# Shaping a minibinder against Immunity protein 22

The target was Immunity protein 22 of a polymorphic toxin system from Actinomycetes, possibly a single domain of it: MGASGWEYVTPFEGTVEESLKALHAQVFEEEYGDDDTYGSLAELWEDDEFMGEEGTHTILDIGRVVHSTAAPSDHDAQDHGTLRPLAPDRVRHHFGTEHPTPDQFHETVTRAHASLADGHGPGGTLLDECRMRWTGLYVVLHTGAEPSHLGIFGFSGD

The starting design was a minibinder of 86 residues: MSEEEERIKRIRKIILRDQPYFVRDFIRYTLARKRGFLIPDRELKKLLKEYLFEKLREGKLKDEDEFVYYYMEFARRDERLKEVFQ

Predicted starting complex, target first:
Amino acid sequence: MGASGWEYVTPFEGTVEESLKALHAQVFEEEYGDDDTYGSLAELWEDDEFMGEEGTHTILDIGRVVHSTAAPSDHDAQDHGTLRPLAPDRVRHHFGTEHPTPDQFHETVTRAHASLADGHGPGGTLLDECRMRWTGLYVVLHTGAEPSHLGIFGFSGD
Amino acid sequence: MSEEEERIKRIRKIILRDQPYFVRDFIRYTLARKRGFLIPDRELKKLLKEYLFEKLREGKLKDEDEFVYYYMEFARRDERLKEVFQ
């Protein structure tokens, strides 16, 4: 996947949908809040020229949660802009547990980026699990026995 | 007014949309490799956005073709980032 990727660790806000909404508000404020070009996220999303084919290069390009581990298809317009769970066996593969911590997520993403600097990793990093632009994956992260955060990663358009 | 003001408004919108992600990615994965530390992209974007807005206010940054130049200028001076270029 290209270099337009992003990743986040964000608090779990009851549901994945609520957590995504909170992250959207936070990222919108950080990216656009000190400028008056857009008064709201809705205004940003309605600007088709600005959004274009590449999007914002942030989680703001992802508008909907899909509760399926089925891979998205770039032949299916409804799979565009979606966030899906990383399958439990893939979580176990990358983290050694189905309940990774925020620190484990951070360490694994850091190693994935260090591999990209070598120009090519033969697939098998965490980031390679996301195979379609304009989509992302999430992992429920734990502090002790409790869900505490989401690890989110994905790619905008190009 | 305002050809200059309209240019400034146009360039501000381009800064909001299209900071050169390949420079940010190069910085991020180089530091991950060299230092084992990954700067969050949202933090790096904010720093670079603020620098570009500063250059625009100084009457620099005439169009988006100069974004990479000013990114590199910022990164060479920043204590966390300059190691990338050593």

The site combined acidic and nonpolar surfaces. Binder helix 1 lay against target Tyr32, Asp35 and Phe50. Helix 2 stretched from the target's N-terminal residues to the target helix bearing His113, which the following binder loop also touched. Helix 3 faced target Glu30 and Glu31.

All structures and outcomes here were predictions, with no measured affinities behind them. Each trial made one or two swaps in the current lead, the best binder so far, and was compared with it.

## Helices 1 and 2 and the Leu38 loop

Trial 1 changed Tyr21 to Glu and Leu38 to Val, and the design ranked lower. On helix 2, Tyr21 had rested against target Ala3, Ser4 and His57 and hydrogen-bonded to target Asp158. In the loop, Leu38 had covered target Val109, Thr110 and His113. Neither replacement held a steady contact and the binder shifted, but the effects of the swaps could not be separated.

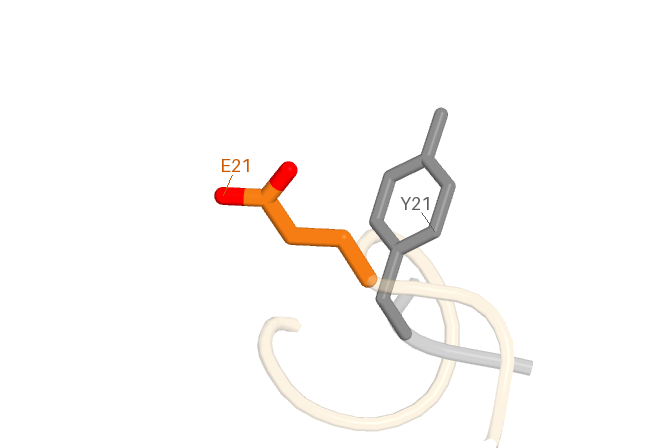
Tyr21 to Glu, with the old binder overlaid on the new pose; close-ups show old side chains in gray, new ones in orange and any nearby target residues in blue. In every panel, a dashed line is a polar contact in that particular model; the text follows the consensus of the predictions, so the two can differ.

Trial 2, Arg17 to Ser in helix 1, was strongly disfavored by the calculation. Like arginine, serine touched target Phe50, and it added a hydrogen bond to the backbone of target Gly55. Binder Leu16, however, lost its hold on Phe50. Poorer cover of that ring may have contributed, though the contacts hardly explained so large a drop.

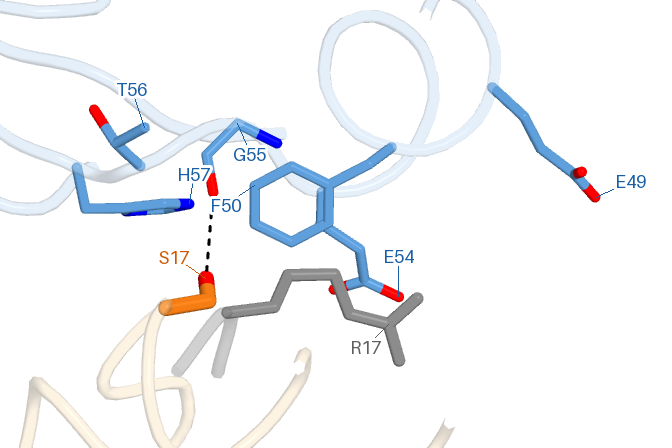
Arg17 to Ser, near target Phe50, Glu54 and Gly55.

Trial 3 combined Arg12 to Trp with Lys49 to Glu and came out far behind in the prediction. Arg12 in helix 1 and Lys49 in helix 3 had formed salt bridges with target Asp35 and Asp34, respectively. The variant could not be placed reliably, plausibly because it offered this acidic patch less positive charge and an added carboxylate.

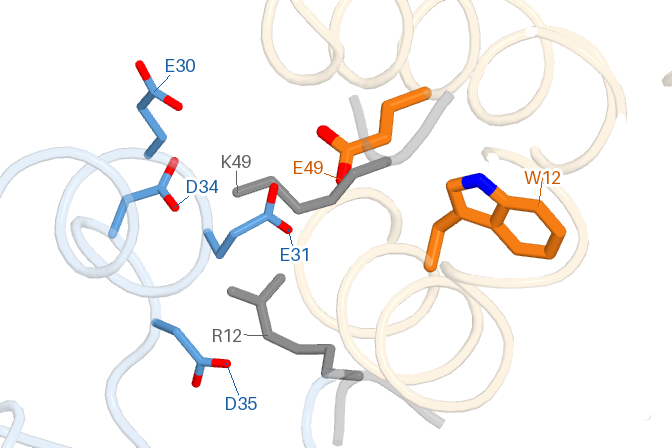
Arg12 to Trp and Lys49 to Glu, with target Glu30, Glu31, Asp34 and Asp35.

In trial 4, Leu38 to Asn weakened predicted binding. The polar amide kept none of leucine's contacts with the target helix, and binder Arg12 and Arg28 lost their salt bridges. The patch appeared to prefer a hydrocarbon side chain.

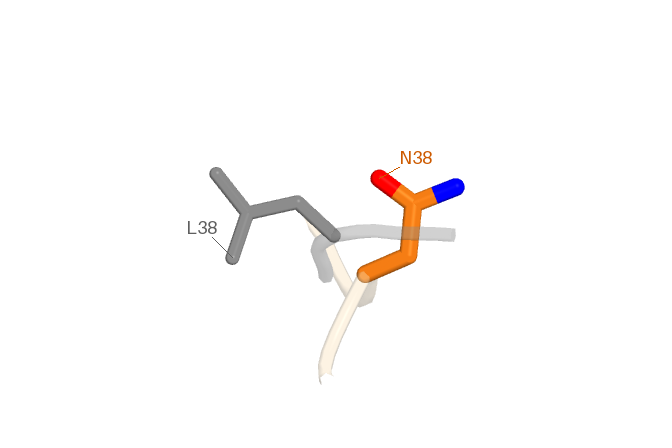
Leu38 to Asn, with the old binder overlaid on the new pose.

Trial 5, Ile14 to Ala in helix 1, ranked higher. Neither residue touched the target steadily, so the benefit was presumably indirect. Nearby, binder Arg17 gained a salt bridge with target Glu54, while binder Lys13 left target Phe50. This design became the current lead.

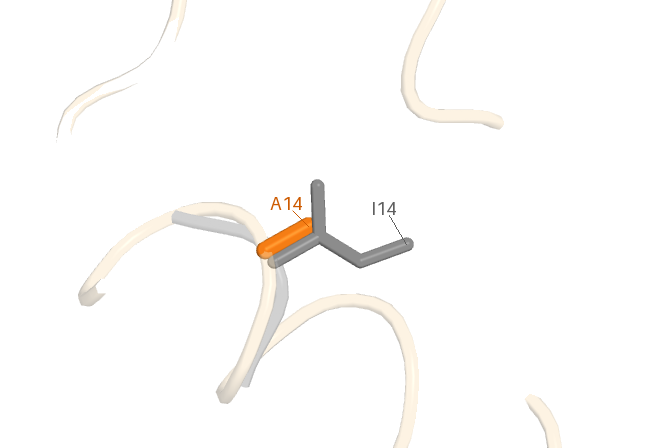
Ile14 to Ala, with no target residue close enough to draw.

Trial 6 changed Arg28 to Ile in helix 2, and predicted binding was much weaker. Arginine had paired with target Glu7, whereas the short, uncharged isoleucine found no partner. The binder moved, and its Tyr21 parted from target Ser4 and His57, suggesting that the salt bridge had helped position the helix.

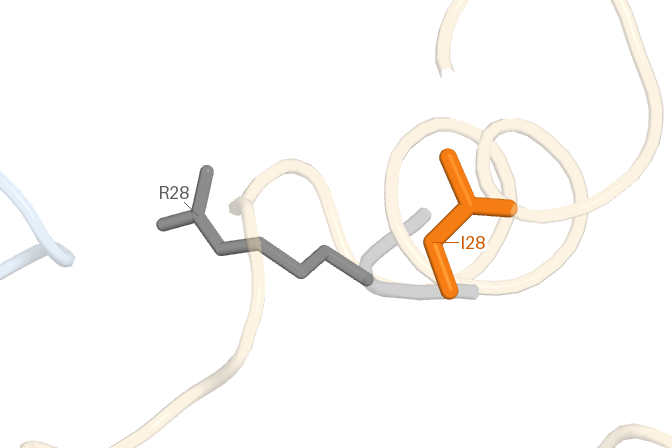
Arg28 to Ile, with the old binder overlaid on the new pose.

The calculation disfavored trial 7, Leu38 to Pro. Contact from this position to target Val109, Thr110 and His113 disappeared, and binder Ala32 left target Ala114. Proline curls back onto its own backbone and probably lacked leucine's reach.

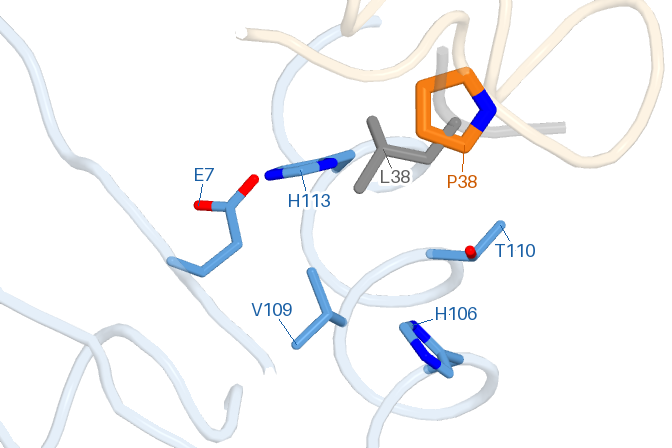
Leu38 to Pro, near target Val109, Thr110 and His113.

Trial 8 paired Phe37 to Asn with Lys45 to Thr and ranked far lower. Phe37, in the loop, had only grazed target Thr110, while Lys45 in helix 3 had formed a salt bridge with target Glu31. Neither new residue engaged the target. The lost charge pair was a plausible cause, although neither swap was tested alone.

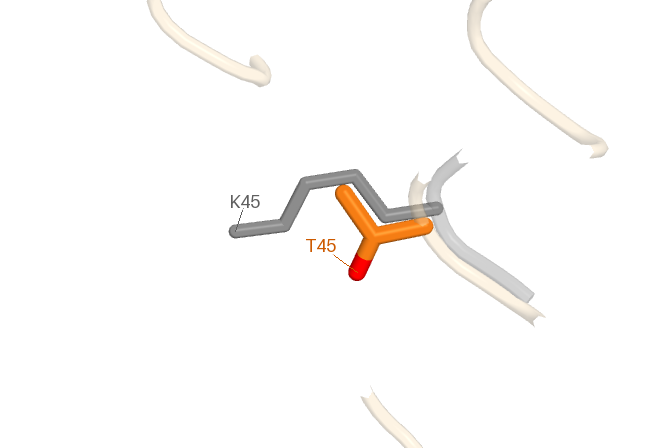
Lys45 to Thr, with the old binder overlaid on the new pose.

Trial 9, Leu38 to Ile, was predicted to be very harmful. Isoleucine still met target His113 but missed Val109 and Thr110. These side chains are isomers that branch at different carbons, so shape seemed to matter as well as hydrophobicity. The contacts did not explain why isoleucine cost more than proline.

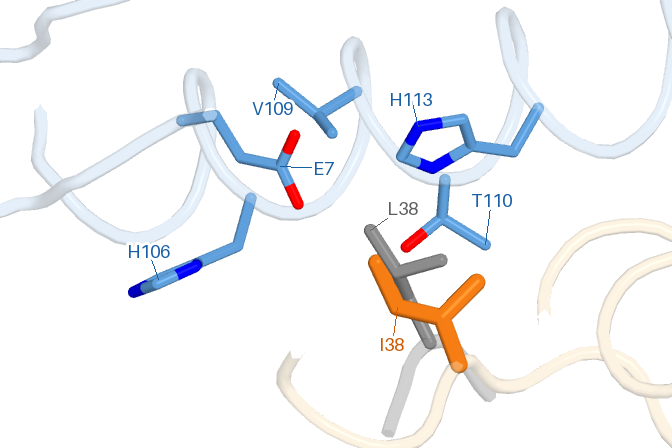
Leu38 to Ile, near target Val109, Thr110 and His113.

## The surface around target Glu31 and Tyr32

With Leu16 to Phe in helix 1, trial 10 came out behind. Leucine had nestled among target Tyr32, Asp35, Thr37 and Phe50, and phenylalanine kept all but Thr37. Binder Lys13 and Arg17 also lost salt bridges with target Asp47 and Glu54, so the larger ring may have nudged its neighbors out of place.

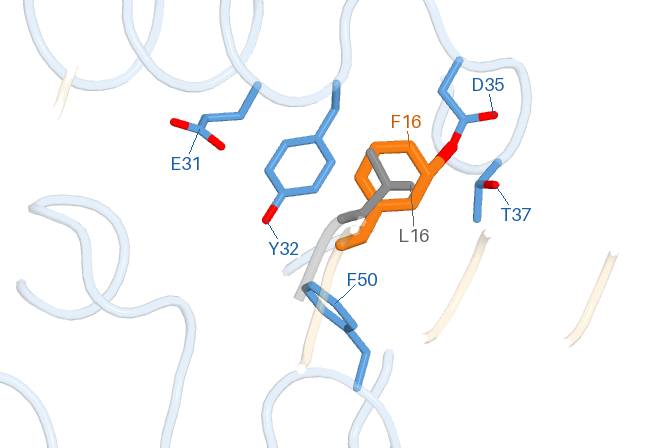
Leu16 to Phe, among target Tyr32, Asp35, Thr37 and Phe50.

Trial 11 changed Leu16 to Lys and Ala32 to Lys, a pair the calculation strongly disfavored. Lys16 stayed against target Tyr32 and formed salt bridges with target Asp34 and Asp35, but gave up Thr37 and Phe50. On helix 2, Ala32 had fitted against target His113 and Ala114, whereas lysine merely brushed Ala114. The new charge pairs apparently could not repay the lost packing.

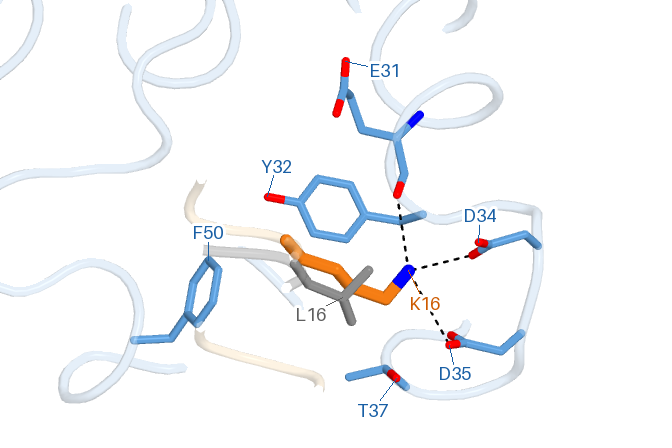
Leu16 to Lys, with target Tyr32, Asp34, Asp35 and Phe50.

In trial 12, Lys45 to Arg strengthened predicted binding. Arginine preserved the salt bridge with target Glu31, lay against target Thr58 and hydrogen-bonded to the backbone of target Thr56 and His57. Its broad guanidinium group can donate hydrogen bonds in several directions, which likely let it link these separate stretches of chain. Arg45 joined Ala14 in the current lead.

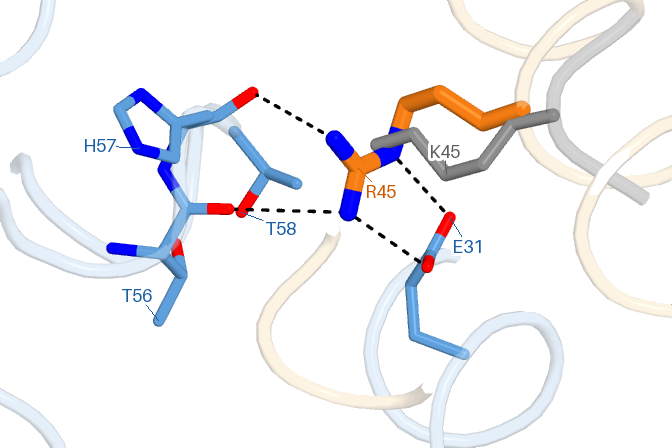
Lys45 to Arg, with target Glu31, Thr56, His57 and Thr58.

## Along helices 2 and 3

Trial 13, Arg24 to Gln in helix 2, ranked far lower. Arginine had only skimmed target His57 and glutamine made no lasting contact, so local interactions explained little. Elsewhere, binder Arg28 lost target Glu7 and binder Ala32 lost target His113, hinting at a wider effect on how the helix sat.

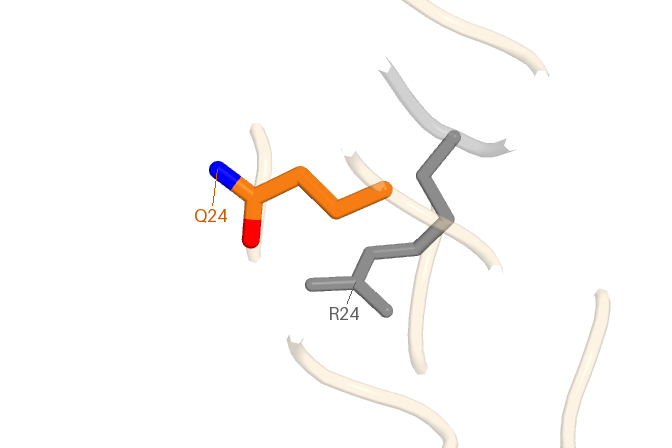
Arg24 to Gln, with the old binder overlaid on the new pose.

Trial 14, Phe53 to Leu in helix 3, was predicted to be harmless, ranking about level with the current lead. A marginal contact with target Asp35 vanished, and gains and losses elsewhere seemingly balanced. The swap was not carried forward.

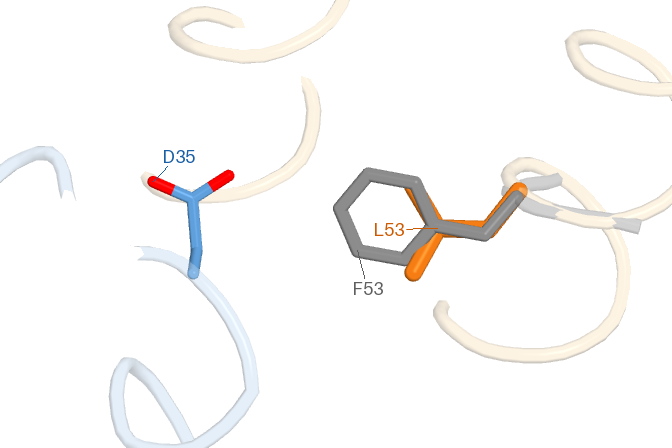
Phe53 to Leu, near target Asp35.

Trial 15 changed Tyr21 to Gln and Arg42 to Asp, and predicted binding was far weaker. Glutamine lost tyrosine's contacts with target Ala3, Ser4 and His57. In helix 3, Arg42 had leaned on target Tyr8, hydrogen-bonded to target Gln26 and paired with target Glu30. Aspartate did none of this and may have been repelled by Glu30, but either swap could have driven the result.

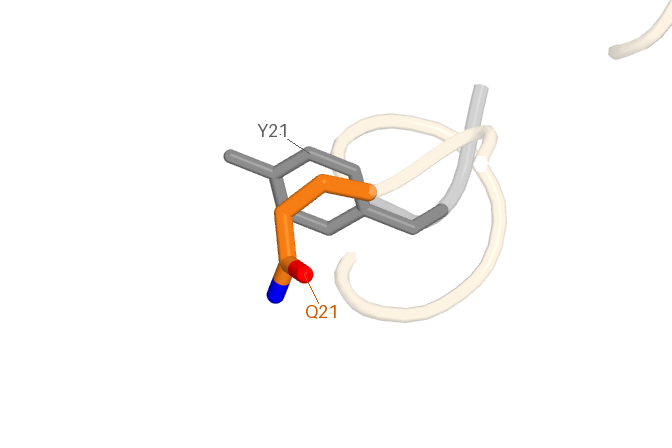
Tyr21 to Gln, with the old binder overlaid on the new pose.

Trial 16 combined Phe26 to Ala with Tyr29 to Thr, both in helix 2, and came out ahead in the prediction. Position 26 had no steady target contact before or after. Tyr29 had lain against target Leu116 and Ala117, while threonine instead hydrogen-bonded to target His113. Its short reach may have placed a hydroxyl well for that histidine, though credit belonged to the pair. Both swaps entered the current lead.

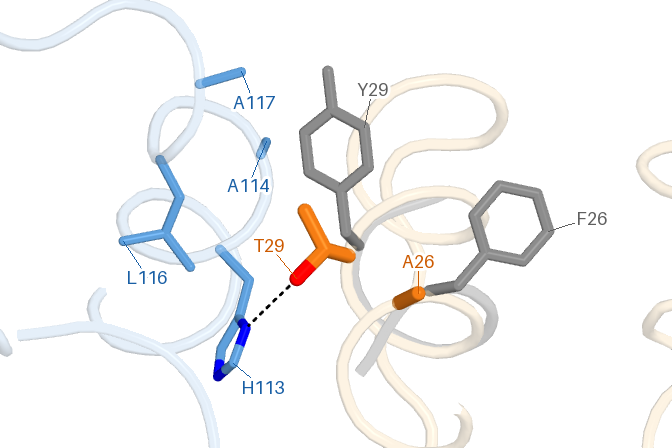
Phe26 to Ala and Tyr29 to Thr, with target His113, Ala114, Leu116 and Ala117.

## Loops and helix ends

Trial 17 made the loop swaps Asp18 to Thr and Pro40 to Tyr, and was heavily disfavored. Asp18 had lightly touched target His57, and Pro40 target Glu7. Afterward Thr18 had no partner, Tyr40 just reached His57, and the binder had shifted. Since proline restricts the backbone, altered loop shape was one possible cause.

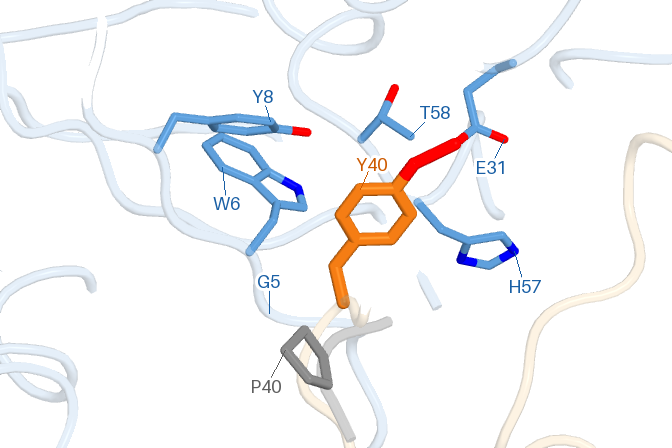
Pro40 to Tyr near target Trp6, Tyr8 and His57, with the old binder overlaid on the new pose.

Trial 18, Arg17 to Ser with Arg33 to Tyr, ranked much lower. Arg17 had rested on target Phe50, and Arg33 in helix 2 had grazed target Ala114 and Ala117. No dependable binding arrangement emerged. Ser17 alone had been costly in trial 2, so it probably contributed, while the effect of Tyr33 remained unknown.

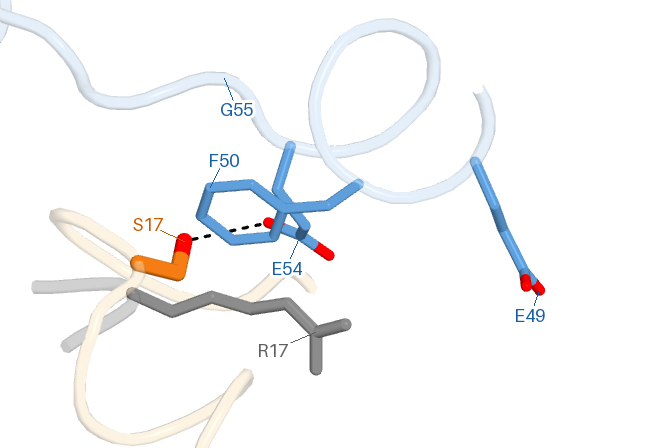
Arg17 to Ser, with target Glu49, Phe50, Glu54 and Gly55.

## The whole interface

The best design came from trial 16 and ranked far above the start, with a confidently predicted interface. It carried Ile14 to Ala, Phe26 to Ala, Tyr29 to Thr and Lys45 to Arg.

Its sequence was: MSEEEERIKRIRKAILRDQPYFVRDAIRTTLARKRGFLIPDRELRKLLKEYLFEKLREGKLKDEDEFVYYYMEFARRDERLKEVFQ

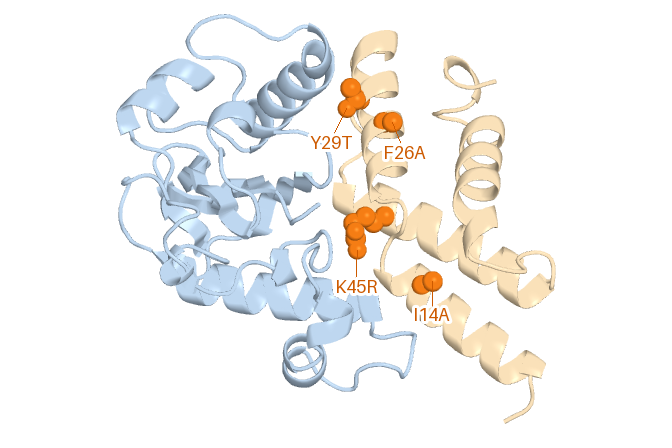
The final complex, with the target in pale blue, the binder in pale orange and side chains that differ from the start as orange spheres.

The predictions favored a binder that met the target's acidic residues with long, positive side chains. The clearest cases were binder Arg28 opposite target Glu7 and binder Arg45 between target Glu31 and the target's His57 loop. Binder Arg12, Arg42 and Lys49 fitted the pattern, though they were changed only in paired swaps. Arginine was also preferred at binder positions 17 and 24, for less evident reasons.

For packing, the calculation favored leucine at binder position 16, against target Tyr32 and Phe50, and at position 38, against target Val109, Thr110 and His113. Paired swaps gave more tentative support to the binder's aromatic Tyr21, small Ala32, and hydrogen-bonding Thr29 together with Ala26. Away from the contact surface, alanine was preferred to isoleucine at position 14.

The changes to avoid, by these predictions, were removing or reversing the interface's positive charges, trading snug packing for extra charge, and reshaping either leucine, even into another hydrophobic residue.